# Reading a Helical Face: A Nanobody on a PadR-Family Regulator

Our target is a DNA-binding transcriptional regulator of the PadR family, from Acidobacteriota. The binder is a nanobody, a single antibody domain that reaches its target mainly through three loops, CDR1, CDR2 and CDR3. Residues are numbered sequentially along each chain as shown.

Target: MSDEVKLSHTAAMILQAVNIGYLYGFSVMELTGLPSGTVYPALRRLERDGLIRSQWEKQSLADEELRPPRKYYKLTRTGERAIVVVLKRYPLLAKLTPASEESLSKELPA

Starting nanobody: DVQLVESGGGLVQPGGSLRLSCAASESIFRYNLMAWYRQGPGEQRELVAVIGKSGVTIYADSVKGRFTISRDNAKNMVYLLMSNLRPEDTAVYYCNRYEGGPWGQGTQVTVSS

Folding the sequences together gives this model.
């Protein structure tokens, strides 16, 4: 068995979105152009497979934004190894970059 | 605009050691994976080492066991400790987010007998 990651292009794209700072499902949809029926099942699979971990944002941040708390995602160590392999295999995914620093700052949990 | 500053290069003899430093802007350091690259005379830039926020380190085969990448998230710094240096390690060394750009000026490392 090789040590290469076995991810679909869709899962790889979503993992890359998290890697570059798009930590919410909605933000991943916006960056990738993929619909919710694709993004959320892929996030669940990535978490089940141990490549990402979810966490709820703090209630104080949600209250300041006048909205319910959102679930956000981070790469695990396994996810970090996977993304290095993925980017070697699919170099064009490295072109997926944040639109601006302000956009990326809004994605960071308080 | 200066977003990456590499330092710590110099002239060393074979078998010597150097510690490179990379000061990154907050916007660059927020990316999960940071890396060191190098470009030798007449060569393409190549990956040397990667470090992730969750503790992953990955090294090019040519430097495994000799180089150690580390990071200090509080100071937005990435380091490369280079030991047992060889003439073929001579290059300009660059820091960046993994698979990122544009590039800084880099820091020259010269290993000469």
């Amino acid at each position: 068995m090789s040590d290469e990651v076995k991810l679909s292009h869709t899962a790889a794209m979503i993992l890359q979105a998290v890697n570059i700072g798009y930590l919410y499902g909605f933000s991943v949809m916006e960056l990738t152009g993929l619909p919710s029926g694709t993004v959320y099942p892929a996030l669940r699979r990535l978490e089940r497979d141990g490549l990402i971990r979810s966490q709820w944002e703090k209630q104080s941040l949600a209250d300041e934004e006048l909205r319910p708390p959102r679930k956000y995602y981070k790469l695990t160590r396994t996810g970090e190894r996977a993304i290095v392999v993925v980017l070697k295999r699919y170099p064009l995914l490295a072109k997926l970059t944040p639109a601006s620093e302000e956009s990326l700052s809004k994605e960071l949990p308080a | 605009d200066v977003q990456l500053v590499e330092s710590g290069g110099g002239l060393v003899q074979p078998g010597g050691s150097l510690r490179l430093s990379c000061a990154a802007s907050e916007s660059i350091f927020r990316y999960n994976l940071m890396a060191w690259y190098r470009q030798g005379p007449g060569e393409q830039r190549e990956l040397v080492a990667v470090i992730g926020k969750s503790g992953v380190t990955i090294y090019a085969d040519s430097v495994k066991g000799r180089f150690t990448i580390s990071r200090d998230n509080a100071k937005n710094m990435v380091y490369l400790l280079m030991s047992n240096l060889r003439p073929e390690d001579t290059a300009v060394y660059y820091c960046n987010r993994y698979e990122g750009g544009p590039w800084g000026q880099g820091t020259q490392v010269t290993v000469s007998s």

The chemical problem is that this site is two surfaces in one. Along one stretch of helix, the target shows charge: Arg77, Glu80 and Arg81. Further along, it turns greasy, with Ile83, Val84, Leu87, Pro91 and Ala94. Off to the side lie Asn19 and Ile20, and a C-terminal stretch containing Glu101 and Leu104. A binder has to satisfy the charges without burying them badly, and cover the greasy part with something that likes being there.

In the starting design, CDR2 sits over the charged stretch, CDR3 over the greasy one, and CDR1 spans Asn19, Glu80 and the C-terminal stretch. Everything that follows, structures and binding effects alike, is computed from models; none of it has been measured.

## CDR2 over the charged stretch, and two tyrosines

We begin in CDR2 with Val56→Glu. For Val56→Glu, the model expects binding to fall, and by a lot. The binder's Val56 lies against the target's Arg77, Glu80 and Arg81, and its backbone hydrogen-bonds to Glu80. With glutamate there, the model finds no placement it trusts. A plausible reason is repulsion between the new negative charge and Glu80, which the nearby arginines apparently don't offset. The starting design remains the best so far.

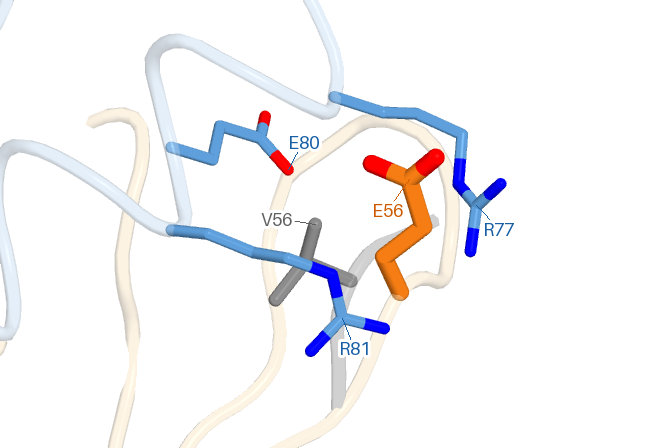
Val56→Glu laid onto the earlier design's pose, near target residues Arg77, Glu80 and Arg81, with the old side chain gray, the new one orange and the target's residues blue. Only one of the repeated predictions is pictured each time, with dashes for its possible hydrogen bonds; the text follows the consensus of the predictions, so the two can differ.

Two residues back is Ser54, and the mutation is Ser54→Asp. Affinity after Ser54→Asp is predicted to stand far below that of the best design so far. Ser54 touches Arg77 and Glu80, its side chain hydrogen-bonds to Glu80 and to the backbone of Leu75, and its own backbone also bonds to Glu80. The aspartate mutant has no reliable pose. Again, like charges facing each other are the likely trouble. We keep the starting design.

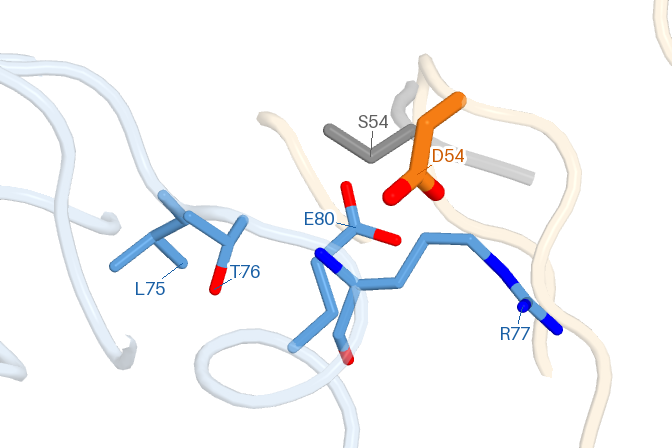
Ser54→Asp laid onto the earlier design's pose, with target residues Leu75, Thr76, Arg77 and Glu80.

The next mutant carries two mutations, Tyr31→Met in CDR1 and Tyr98→Glu in CDR3. Here Tyr31→Met with Tyr98→Glu lowers predicted binding severely. Tyr31 starts out against the target's Ile20 and Leu104, and Tyr98 against Val84 and Leu87; in the double mutant neither contact can be placed with confidence. A charged glutamate facing Val84 and Leu87 looks like a poor match, but the mutations come together, so neither can be blamed alone. The starting design stands.

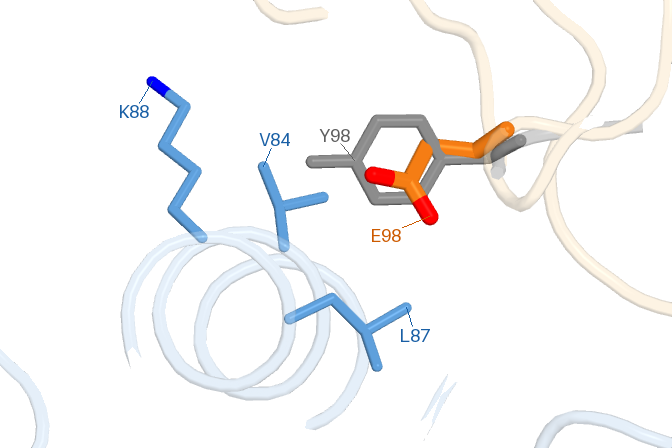
Tyr98→Glu, from the double mutant, laid onto the earlier design's pose near target residues Val84, Leu87 and Lys88.

Back in CDR2, we have Gly52→Glu. The thing to know about Gly52→Glu is that it greatly weakens the predicted interaction with the target. Gly52 has no side chain and only grazes Glu80. Glutamate brings both bulk and negative charge to that spot, and the model loses its confident pose. Either property could be responsible, and this mutant can't separate them. The best design so far is still the one we started with.

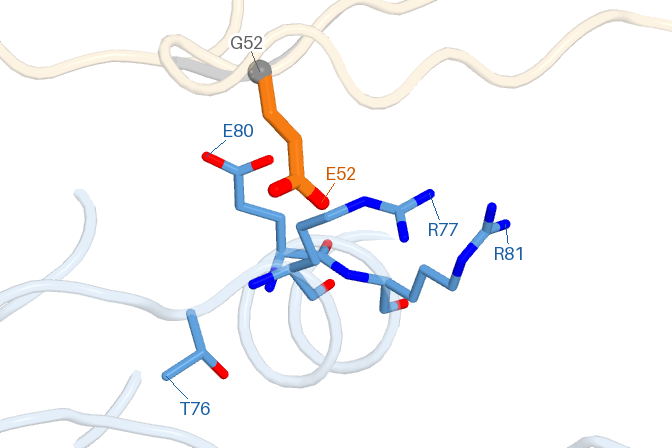
Gly52→Glu laid onto the earlier design's pose, with target residues Thr76, Arg77, Glu80 and Arg81.

## The tip of CDR3, and CDR1 alongside

Now to the greasy end, with Glu99→Met in CDR3. After Glu99→Met, the predicted affinity for the target is higher. Glu99 rests on the target's Leu87 and Ala94, and Met99 rests on the same two residues. What changes is the character of the contact: a nonpolar side chain now meets nonpolar neighbours, which probably suits them better than a charge does. The backbone of Gly55 also gains a hydrogen bond to Arg77. This mutant becomes the best design so far, and Met99 is carried forward.

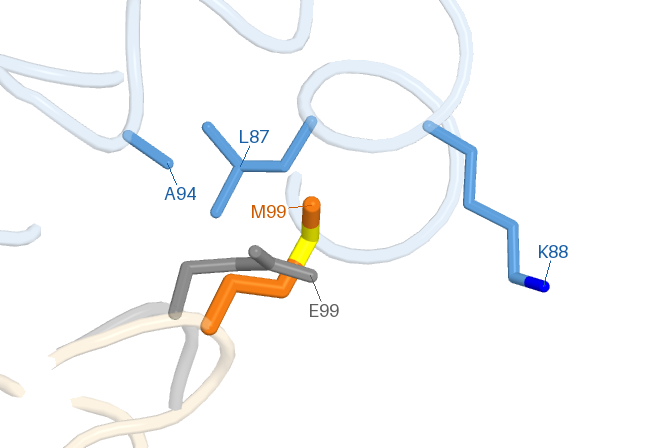
Glu99→Met beside target residues Leu87, Lys88 and Ala94.

On that background comes Tyr31→Lys, in CDR1. Consequence of Tyr31→Lys: roughly preserved binding, as modelled. Tyr31 lies on Ile20; Lys31 lies on Leu104 instead, and the whole pose shifts. Lys53 gains hydrogen bonds to Asn19 and Tyr98 gains one to the backbone of Val84, while Ser27 loses Glu101, Arg30 loses Leu104, and Asn32 loses a backbone bond to Asn19. Gains and losses may simply offset each other. Tyr31 stays.

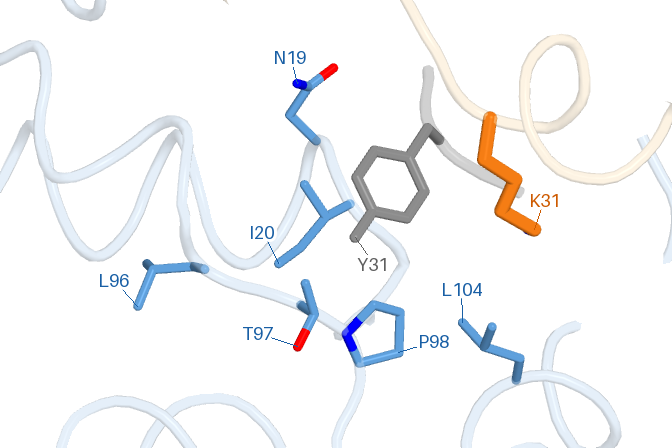
Tyr31→Lys among target residues Asn19, Ile20, Leu96, Thr97, Pro98 and Leu104.

Deeper in CDR1 is Leu33, here mutated as Leu33→Arg. For Leu33→Arg, the model expects binding to fall steeply. Leu33 packs against Glu80 and Ile83, right where the charged and greasy surfaces meet. Arginine might have been hoped to pair with Glu80, yet no dependable pose comes out. A long charged side chain probably fits badly where a compact nonpolar one sat. The Met99 design remains the best so far.

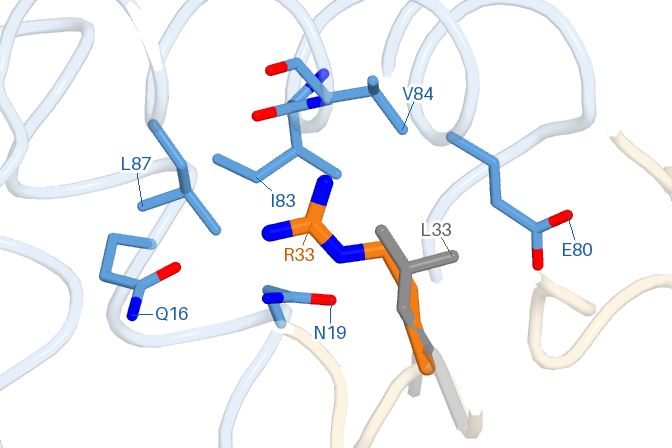
Leu33→Arg laid onto the earlier design's pose, with target residues Gln16, Asn19, Glu80, Ile83, Val84 and Leu87.

We return to the CDR3 tip with Met99→Ile. Affinity after Met99→Ile is predicted to stand about level with that of the best design so far. Isoleucine keeps the contacts with Leu87 and Ala94, and the side chain of Tyr98 picks up a hydrogen bond to the backbone of Val84. Both residues are nonpolar and of similar size, so a similar result is reasonable. With no clear gain, Met99 is kept.

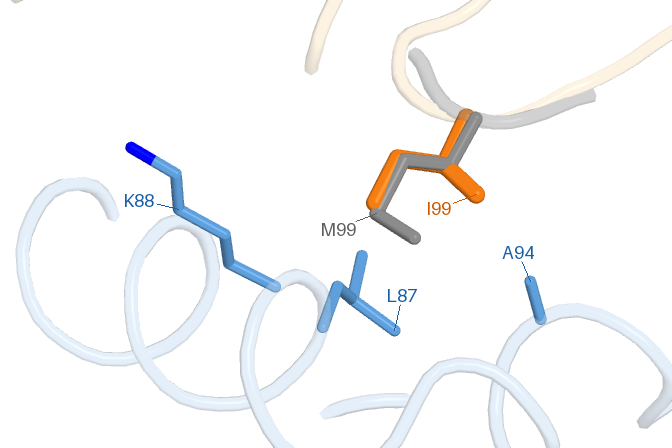
Met99→Ile beside target residues Leu87, Lys88 and Ala94.

At the outer edge of CDR1, the mutation is Ser27→Ile. Here Ser27→Ile keeps predicted binding about steady. Ser27 touches Glu101, whereas Ile27 has no lasting contact with the target, and Asn32 also loses its hydrogen bond to Glu80. Those losses alone would suggest some harm, and the contacts don't show what compensates. Ser27 remains in the best design so far.

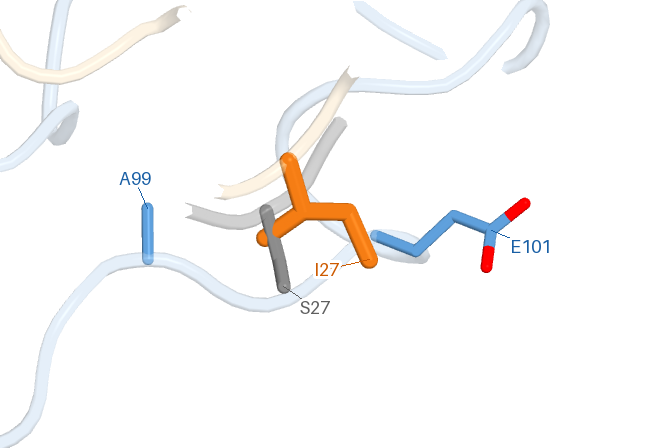
Ser27→Ile near target residues Ala99 and Glu101.

## Ile58 on Val84, and its neighbours

At the far end of CDR2, Ile58 packs on the target's Val84. The first mutation here is Ile58→Arg. The thing to know about Ile58→Arg is that it weakens the predicted interaction with the target drastically. The model no longer gives a trustworthy pose. The likely reason is polarity: arginine's charge gets little from a valine, and Arg81 nearby carries the same charge. Ile58 stays.

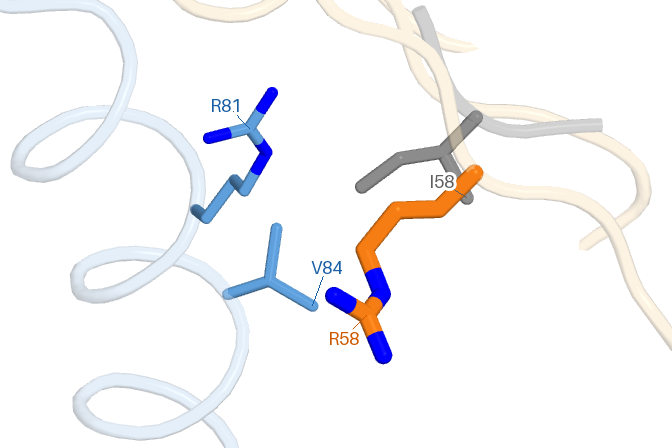
Ile58→Arg near target residues Arg81 and Val84.

A gentler swap at the same place is Ile58→Met. After Ile58→Met, the predicted affinity for the target is lower, though not drastically so. Met58 still covers Val84, and Tyr98 gains a hydrogen bond to that residue's backbone. But Ser54 loses its bond to the backbone of Leu75 and its packing on Glu80, and Gly55 loses its bond to Arg77. The cost may therefore lie in the neighbouring part of CDR2 rather than at Val84 itself. Ile58 is retained.

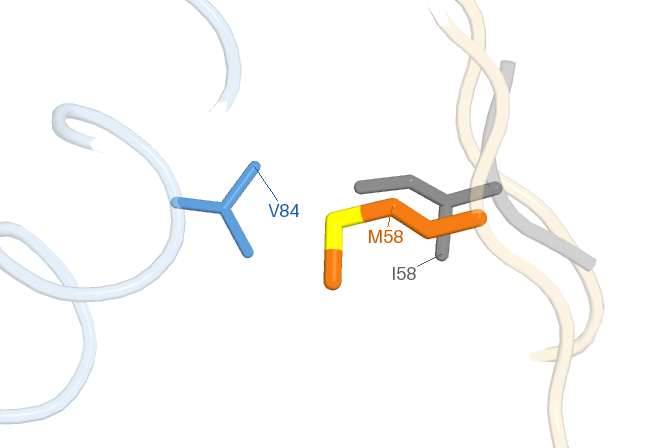
Ile58→Met against target residue Val84.

Another double mutant pairs Arg30→Leu in CDR1 with Tyr98→Ala in CDR3. Consequence of Arg30→Leu with Tyr98→Ala: weakened binding, by prediction. Arg30 packs on Leu104 and Leu108, but Leu30 only brushes Leu104. Tyr98 covers Val84 and Leu87, but Ala98 only brushes Leu87. The pose shifts, Asn32 loses its bond to Glu80, and a new contact from Val50 to Val84 doesn't make up the difference. Lost side-chain contact is a fair explanation, though its share can't be divided between the two mutations. Neither is carried forward.

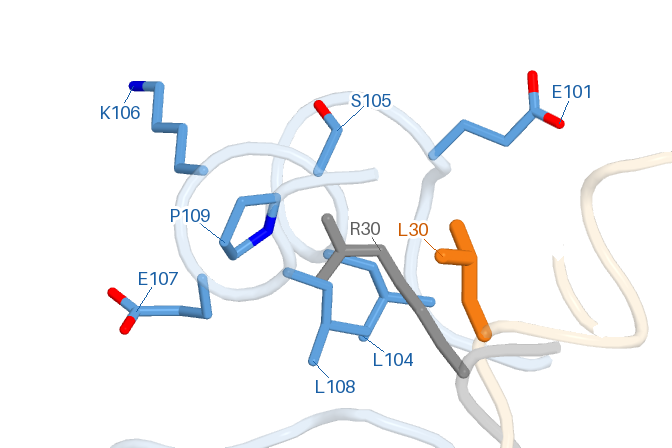
Arg30→Leu, from the double mutant, near target residues Glu101, Leu104, Ser105, Lys106, Glu107, Leu108 and Pro109.

Gly52 comes up again, this time as Gly52→Tyr. For Gly52→Tyr, the model expects binding to fall heavily. The glycine's light touch on Glu80 gives way to a large aromatic ring, and the confident pose disappears. Tyrosine carries no charge, so bulk is the probable problem, and it may have contributed to the glutamate result too. Gly52 is kept for now.

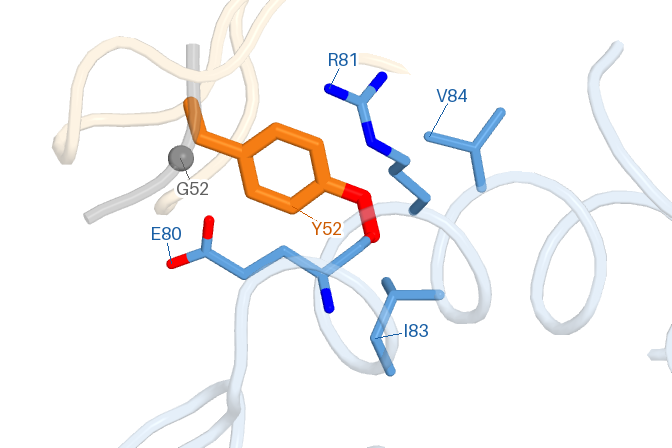
Gly52→Tyr near target residues Glu80, Arg81, Ile83 and Val84.

Leu33 also returns, with the conservative-looking Leu33→Val. Affinity after Leu33→Val is predicted to stand far below that of the best design so far. Valine is nonpolar like leucine, only shorter, yet the contacts with Glu80 and Ile83 can no longer be modelled reliably. Perhaps the shorter side chain fills the space poorly, but so large an effect from so small a change isn't really explained by the contacts. Leu33 stays.

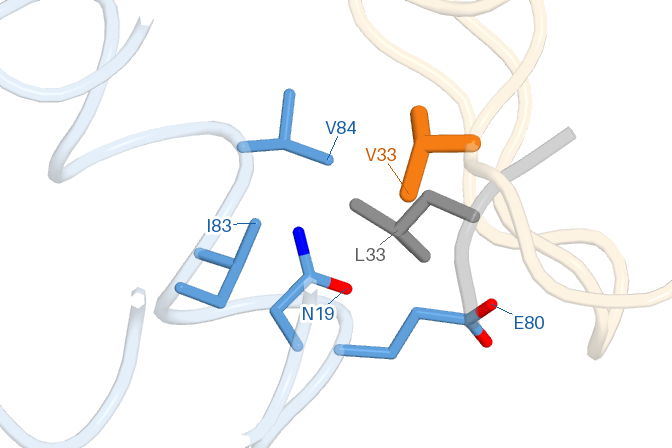
Leu33→Val near target residues Asn19, Glu80, Ile83 and Val84.

## CDR2 and the base of CDR3

The next mutant changes two adjacent CDR2 residues, Gly52→Ala and Lys53→Thr. Here Gly52→Ala with Lys53→Thr raises predicted binding. Ala52 now packs on Glu80, while position 53 gives up its backbone hydrogen bond to Glu80 and has no steady contact. Elsewhere, Arg30 reaches Pro98, Asn32 bonds to Asn19, and the backbone of Thr57 bonds to Arg81; Ser27 and Tyr31 lose contacts. A small methyl group may fit where larger side chains don't, but the gain belongs to the pair. Both mutations are carried forward in a new best design so far.

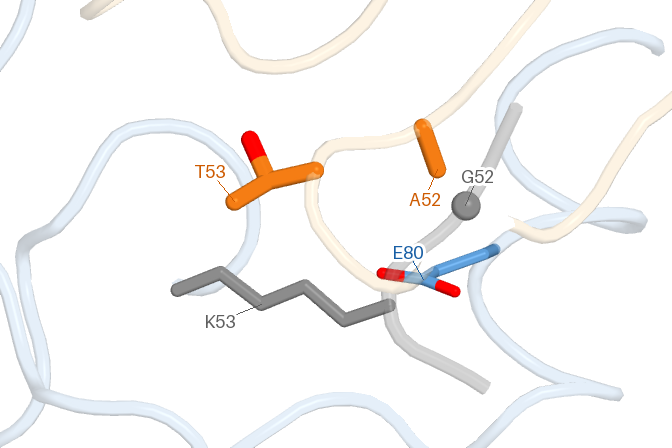
Gly52→Ala and Lys53→Thr beside target residue Glu80.

Next, the CDR3 tip is stripped back by Met99→Gly. The thing to know about Met99→Gly is that it weakens the predicted interaction with the target profoundly. Met99 now packs on Leu87 and Pro91; Gly99 merely skims Ala94. Losing the nonpolar side chain, and the greasy surface it covers, is the natural explanation. Met99 stays.

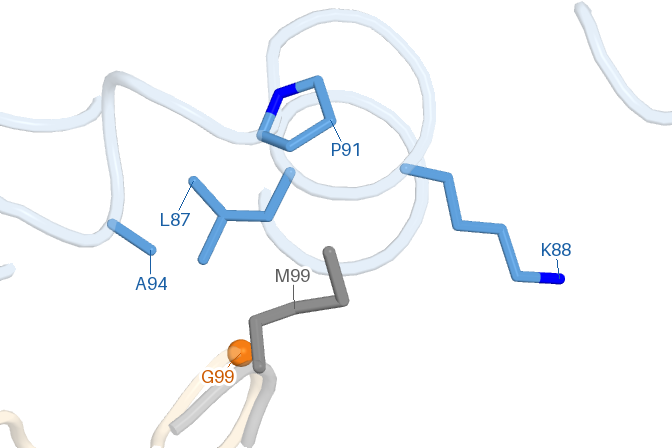
Met99→Gly near target residues Leu87, Lys88, Pro91 and Ala94.

Then comes a pair, Thr57→Ile in CDR2 and Arg97→Gly at the base of CDR3. After Thr57→Ile with Arg97→Gly, the predicted affinity for the target is much lower. Thr57 bonds through its backbone to Arg81, and the side chain of Arg97 bonds to the backbone of Ala94. The double mutant has no pose to rely on. Glycine has no side chain to replace the Arg97 bond, which may matter, but the mutations aren't tested apart. Both original residues remain.

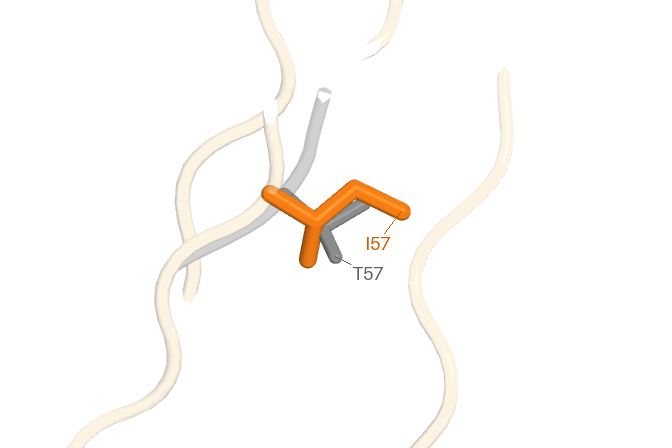
Thr57→Ile, from the double mutant, laid onto the earlier design's pose, with no target residue close enough to be drawn.

Finally for CDR2, we have Ser54→Gly. Consequence of Ser54→Gly: strengthened binding, in the model's estimate. Ser54 uses its side chain to bond to Glu80; Gly54 uses its backbone, bonding to both Arg77 and Glu80. Asn32 regains contact with Asn19 and Val56 packs on Glu80 again, while Thr57 loses its bond to Arg81. Removing the side chain may let the backbone serve both charged residues. Gly54 is carried forward.

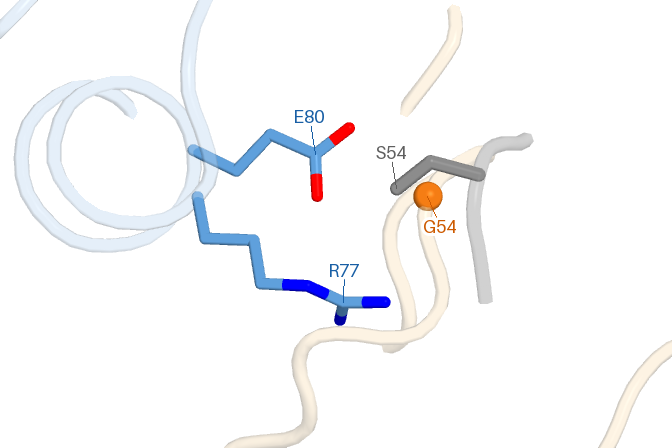
Ser54→Gly beside target residues Arg77 and Glu80.

That mutant is the overall best, predicted to bind far better than the starting design. It combines Ala52, Thr53, Gly54 and Met99.

Final nanobody: DVQLVESGGGLVQPGGSLRLSCAASESIFRYNLMAWYRQGPGEQRELVAVIATGGVTIYADSVKGRFTISRDNAKNMVYLLMSNLRPEDTAVYYCNRYMGGPWGQGTQVTVSS

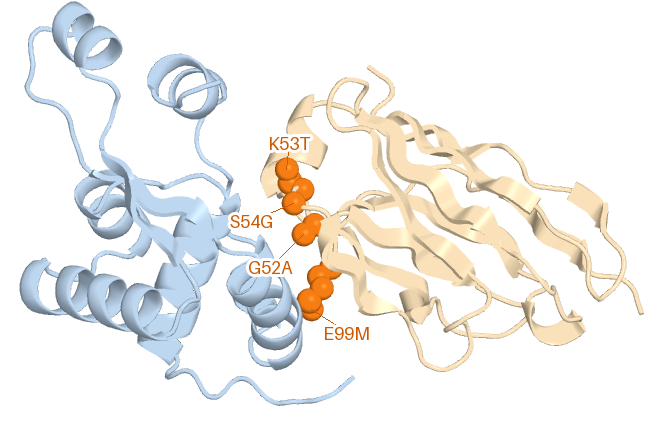
The whole final complex, with the target pale blue, the binder pale orange, and the side chains that differ from the start shown as orange spheres.

## What this target wants from a binder

Over Arg77 and Glu80, the predictions favor a slim CDR2. Glycine does best at position 54, ahead of serine, with aspartate far behind. Position 52 tolerates alanine, at least alongside Thr53, but not glutamate or tyrosine. Val56 is worth keeping, since glutamate there fares badly. Added negative charge near Glu80 is the thing to avoid.

Over Val84, Leu87, Pro91 and Ala94, the predictions favor nonpolar side chains of real size. At position 99, methionine and isoleucine are about equal, and both glutamate and glycine are worse. Ile58 outdoes methionine and, by far, arginine. Leu33, at the seam between the surfaces, is unforgiving: even valine is predicted to cost a great deal.

Tyr98 packs on Val84 and Leu87 and also bonds to the backbone of Val84, so an aromatic residue with a polar end looks well suited. Its replacements always came with a second mutation, however, so its own worth is unproven. The same caution covers Arg30, which forms a salt bridge with Glu101 in the final model, and Arg97, which holds the backbone of Ala94.

The rim of CDR1 is more forgiving. Lysine at position 31 and isoleucine at position 27 leave predicted binding about where it was, so those positions offer room to vary. One loose end is the binder's Glu26, which sits close to the target's Glu101, a pairing of like charges that no mutant here examines.